Designing a minibinder against a cytochrome P460 domain

This site on a cytochrome P460 domain-containing protein from Alphaproteobacteria posed a mixed chemical problem. Hydrophobic side chains lay among lysines, arginines and polar loops, so a binder had to cover nonpolar surface while accommodating charges and hydrogen-bonding groups. Nothing was measured in the laboratory; all structures and effects on binding were computed predictions.

Target sequence: MHRQIIAASATLAATLTLAMPAAAQDTCAIAEDRFDMEEAAVIALYDCMSERMVTGYTKAGHEIAGQYRDWQVTSTRPAVAGPHQNRFLQTFVNDIAAGQYLKFEEDITMPVGSILAKESIGGKDGVARVGPLFIMEKVADAPEYGNWVYSGVQPNGKELKISQKFCHDCHGGYDYQDSMGYPLEEVRLTAN

Starting binder, a helical protein of 84 residues: RYKLTKEEEEIADLIYYILSMYVMGDIDVIKLADKLEKAGELKILHKVAKNMVKSGKLDDLGLSEKQIDDIYESMLDDIKEMNQ

At the start, binder V23 and M24 in helix 1 and L61 in helix 4 gathered around target F166. In helix 2, binder I27 lay against target R129, and D28 formed salt bridges with target K124 and R129. Helix 5 ran past target N156, K158 and K161. This binder was the first working design, and each mutant was made from, and compared with, the best design up to that point.

M24T, in helix 1, ranked far lower. Methionine had rested against target H84 and F166. Threonine kept the F166 contact and the backbone hydrogen bond to target R87, but traded H84 for a hydrogen bond to Q85. In helix 2, I27 left target R129 and D28 lost its salt bridge to target K124. A side chain branched close to the backbone may have fitted this helix poorly and disturbed its neighbours.

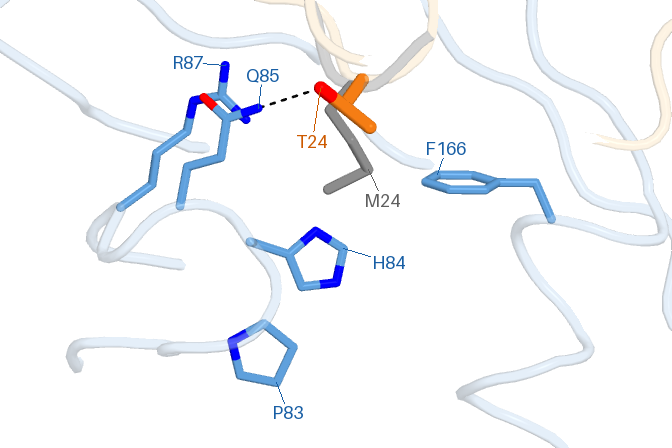
M24T near target H84, Q85, R87 and F166, with the old side chain gray, the new one orange and target residues blue. Dashes in these pictures mark polar contacts in a single prediction; the discussion ignores those that don't recur across predictions.

M24Y also brought a large predicted loss. Tyrosine retained methionine's partners, reached target Q85 and F134, and hydrogen-bonded to the backbone of target P83. Yet the same helix 2 interactions disappeared, suggesting that making room for the ring shifted the binder unfavorably.

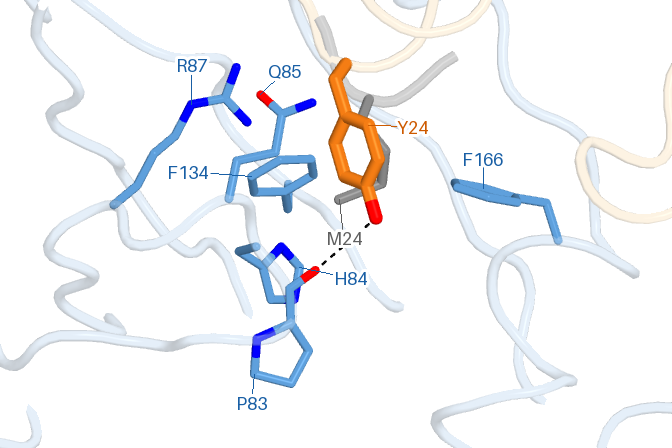
M24Y among target P83, H84, Q85, R87, F134 and F166.

E81K, in helix 5, scored level with the working design. Glutamate's hydrogen bond to target N156 was lost, and lysine only grazed N156 and K158. That bond probably contributed little.

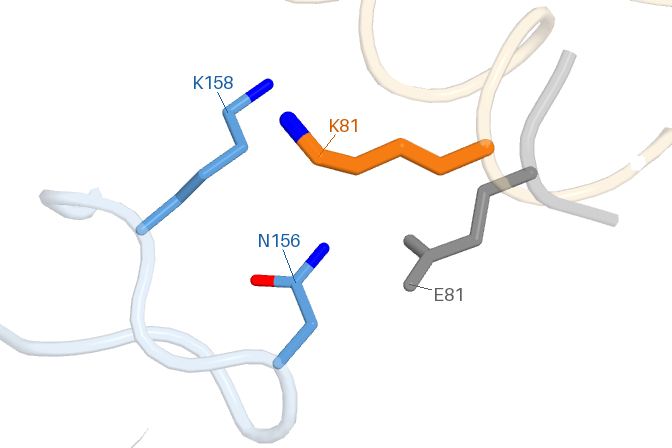
E81K beside target N156 and K158.

G62H, in the loop after helix 4, scored far below the working design. Glycine had made a backbone hydrogen bond to target S163. Histidine instead met target K165 and F166 and hydrogen-bonded to D169, while binder L61 lost its own backbone bond to S163. The I27 contact with target R129 and the D28 bridge to target K124 went too. Glycine allows backbone shapes that other residues resist, and this loop may have needed one.

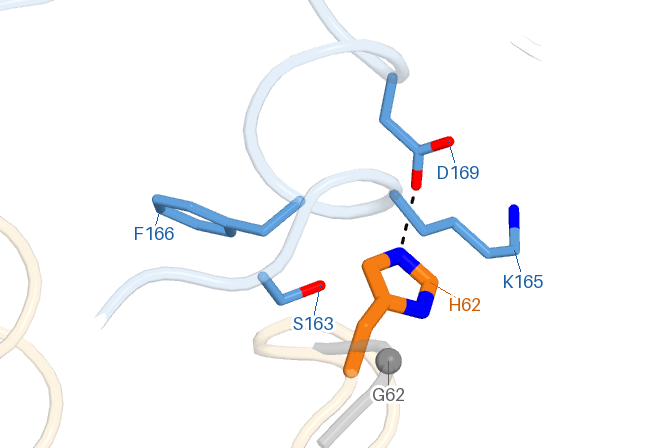
G62H with target S163, K165, F166 and D169.

With D28N, in helix 2, the design ranked lower. Asparagine is about the size of aspartate but neutral, and the salt bridges to target K124 and R129 gave way to marginal contact. This pointed to the negative charge as the useful property.

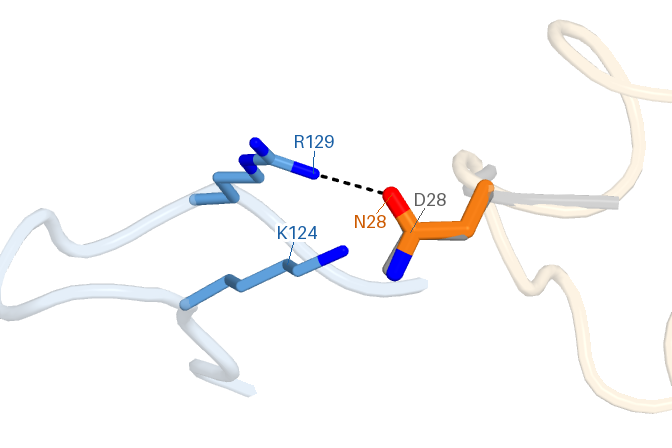
D28N facing target K124 and R129.

I27Q, also in helix 2, gave a predicted gain. Like isoleucine, glutamine lay along target R129, but it added a hydrogen bond to the backbone of target V130, and binder D28 settled against target K124. The amide plausibly helped by satisfying a polar group on the target strand while preserving side-chain contact. This mutant became the working design.

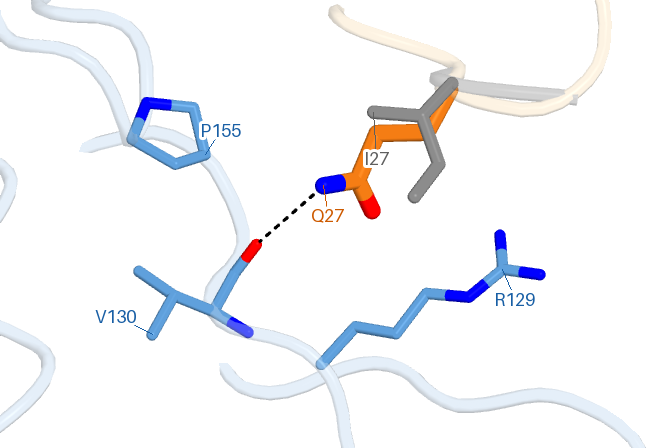
I27Q near target R129, V130 and P155.

D59E, in helix 4, left the ranking essentially unchanged. Both acids only brushed target K165, so the extra length found no new interaction.

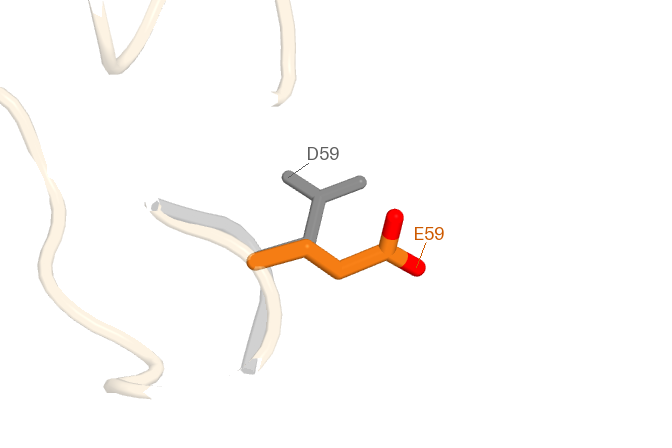
D59E, with no target residue close enough to be drawn.

For V23Y, in helix 1, the predicted loss was large. Valine had touched the hydrophobic side chains of target I162 and F166, and tyrosine extended to K161 and S163 as well. However, binder Q27 came away from target R129, D28 no longer leaned on target K124, and S74 lost its backbone hydrogen bond to target K158. The rigid ring may have wedged the surfaces apart.

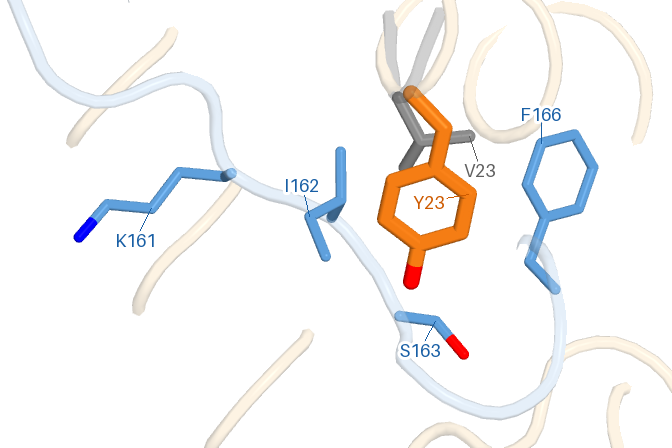
V23Y beside target K161, I162, S163 and F166.

S74E, in helix 5, scored below the working design. Serine had hydrogen-bonded to target K158, partly through backbone atoms, whereas glutamate kept only the contact with target K161. Binder E81 gained a salt bridge to K158, but this apparently did not replace the close bonding that the small serine allowed.

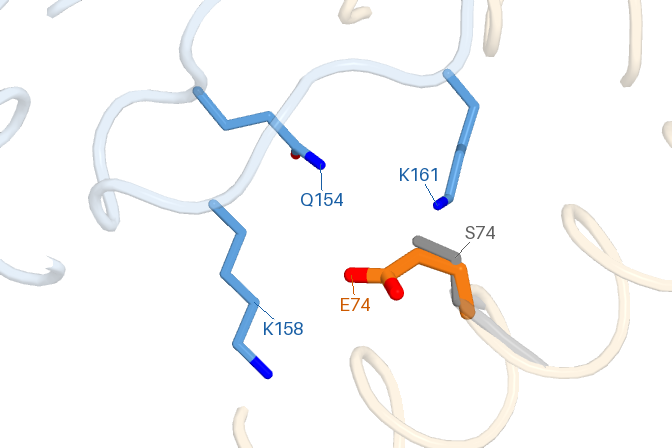
S74E with target Q154, K158 and K161.

D60K, in helix 4, produced neither a clear predicted gain nor a loss. Aspartate had sat at the fringe of target K165 and D169, and lysine stayed similarly remote from them and from F166. Such slight contact probably explained why reversing the charge was tolerated.

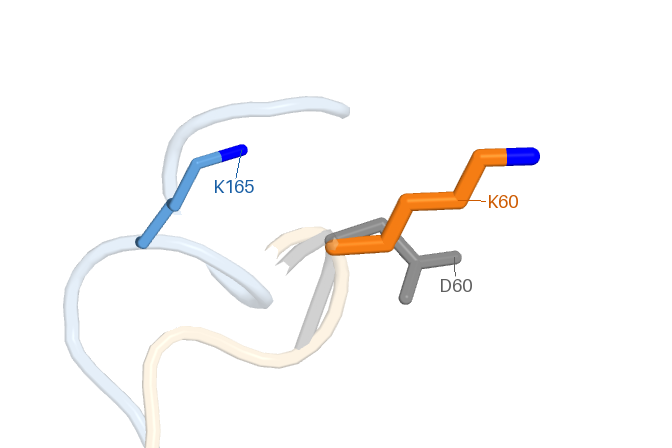
D60K near target K165.

V23M ranked higher. Methionine met the same target residues as valine, I162 and F166, while neighbouring binder M24 picked up contact with target Q85. The contacts alone did not clearly explain the gain, although a longer, flexible chain could have fitted the hydrophobic patch more closely without tyrosine's bulk. The working design now carried V23M/I27Q.

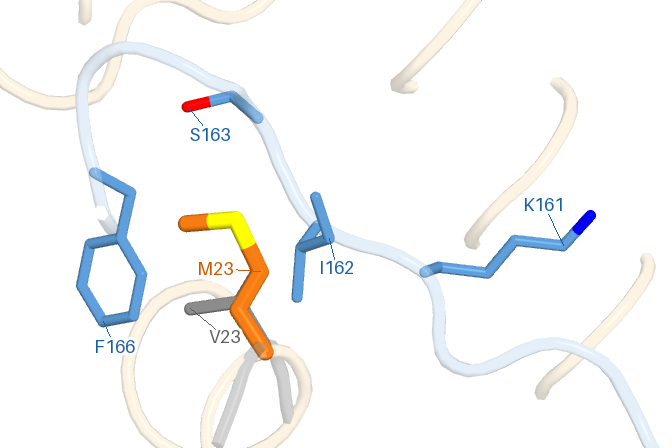
V23M beside target K161, I162, S163 and F166.

M24A scored about the same as this new working design. Alanine gave up the contacts with target H84, Q85 and F166 and retained only the backbone hydrogen bond to R87. The methionine side chain therefore seemed dispensable, at least in this background, and threonine and tyrosine had more likely suffered from the shapes they introduced. M24 was kept.

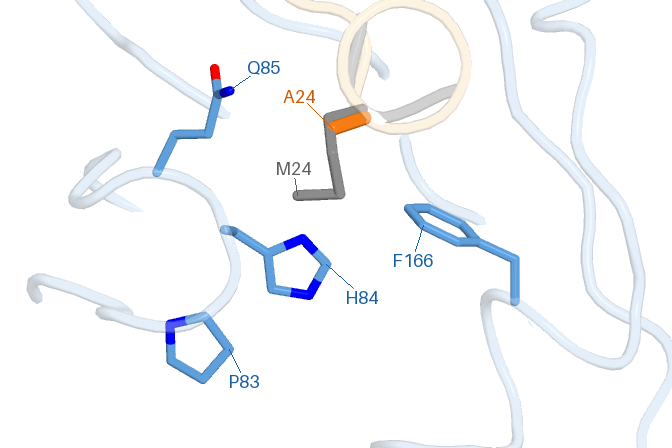
M24A near target P83, H84, Q85 and F166.

M23W ranked far lower. Tryptophan still touched target I162 and F166, added S163, and hydrogen-bonded to the backbone of K161. Although other contacts also formed, binder L61 left target F166, I71 left target K161, and S74 lost its backbone bond to target K158. As with tyrosine here, a large ring appeared to displace interactions worth more than its own.

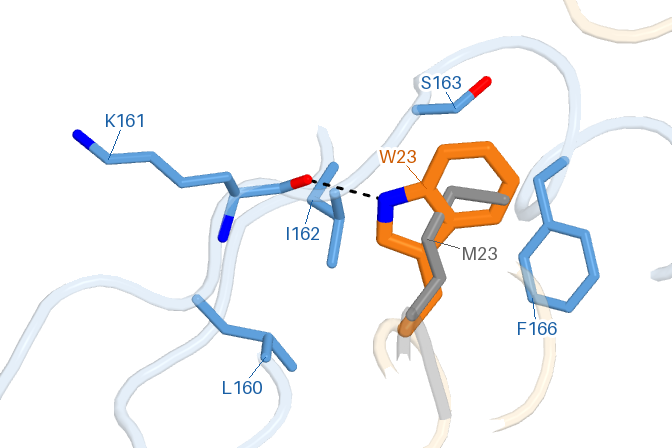
M23W among target L160, K161, I162, S163 and F166.

E81D made no real difference to the ranking. The shorter acid lost the hydrogen bond to target N156 and only skimmed N156 and K158. Together with E81K, this suggested a permissive position at the edge of the interface.

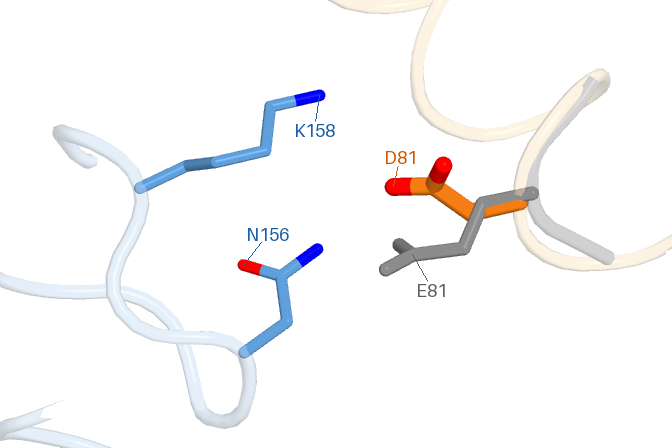
E81D beside target N156 and K158.

D28E scored on a par with the working design, which kept its aspartate. Glutamate held the salt bridge to target R129 and still touched K124, though it no longer bridged to it. Read alongside D28N, this implied that an acid paired with R129 mattered more than its exact length.

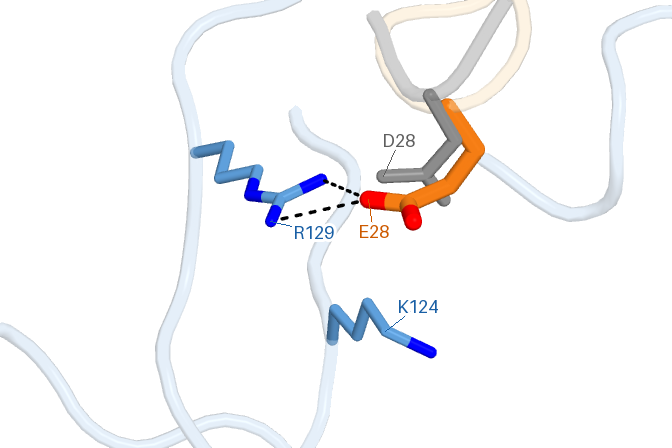
D28E facing target K124 and R129.

The best design overall was V23M/I27Q, which ranked far higher than the start and had a confidently predicted interface.

Final sequence: RYKLTKEEEEIADLIYYILSMYMMGDQDVIKLADKLEKAGELKILHKVAKNMVKSGKLDDLGLSEKQIDDIYESMLDDIKEMNQ

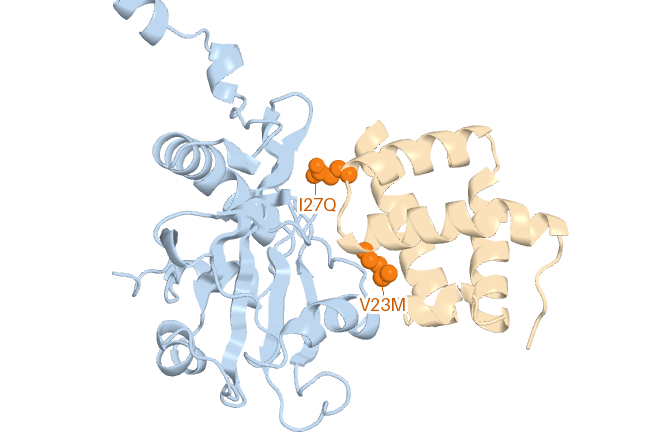
The final complex, with the target pale blue, the binder pale orange and the side chains changed by V23M/I27Q as orange spheres.

The predictions favored a flexible hydrophobic side chain at binder position 23, where methionine covered target I162 and F166. In helix 2 they favored glutamine at 27, lying along target R129 and bonding to the V130 backbone, and either acid at 28, facing target K124 and R129. Small residues were preferred beside the target's loop, with glycine at 62 near target S163 and serine at 74 near target K158, although each was compared with just one alternative. Binder position 24 accepted methionine or alanine, both keeping the backbone bond to target R87, and positions 59, 60 and 81 tolerated the changes tried.

The predictions disfavored aromatic rings at binder position 23, threonine or tyrosine at 24, a neutral amide at 28, histidine at 62 and glutamate at 74. Bulky rings repeatedly gained local contacts while costing others across the interface, so the modelled site was best served by side chains that fitted their own patch and left the surrounding interactions in place.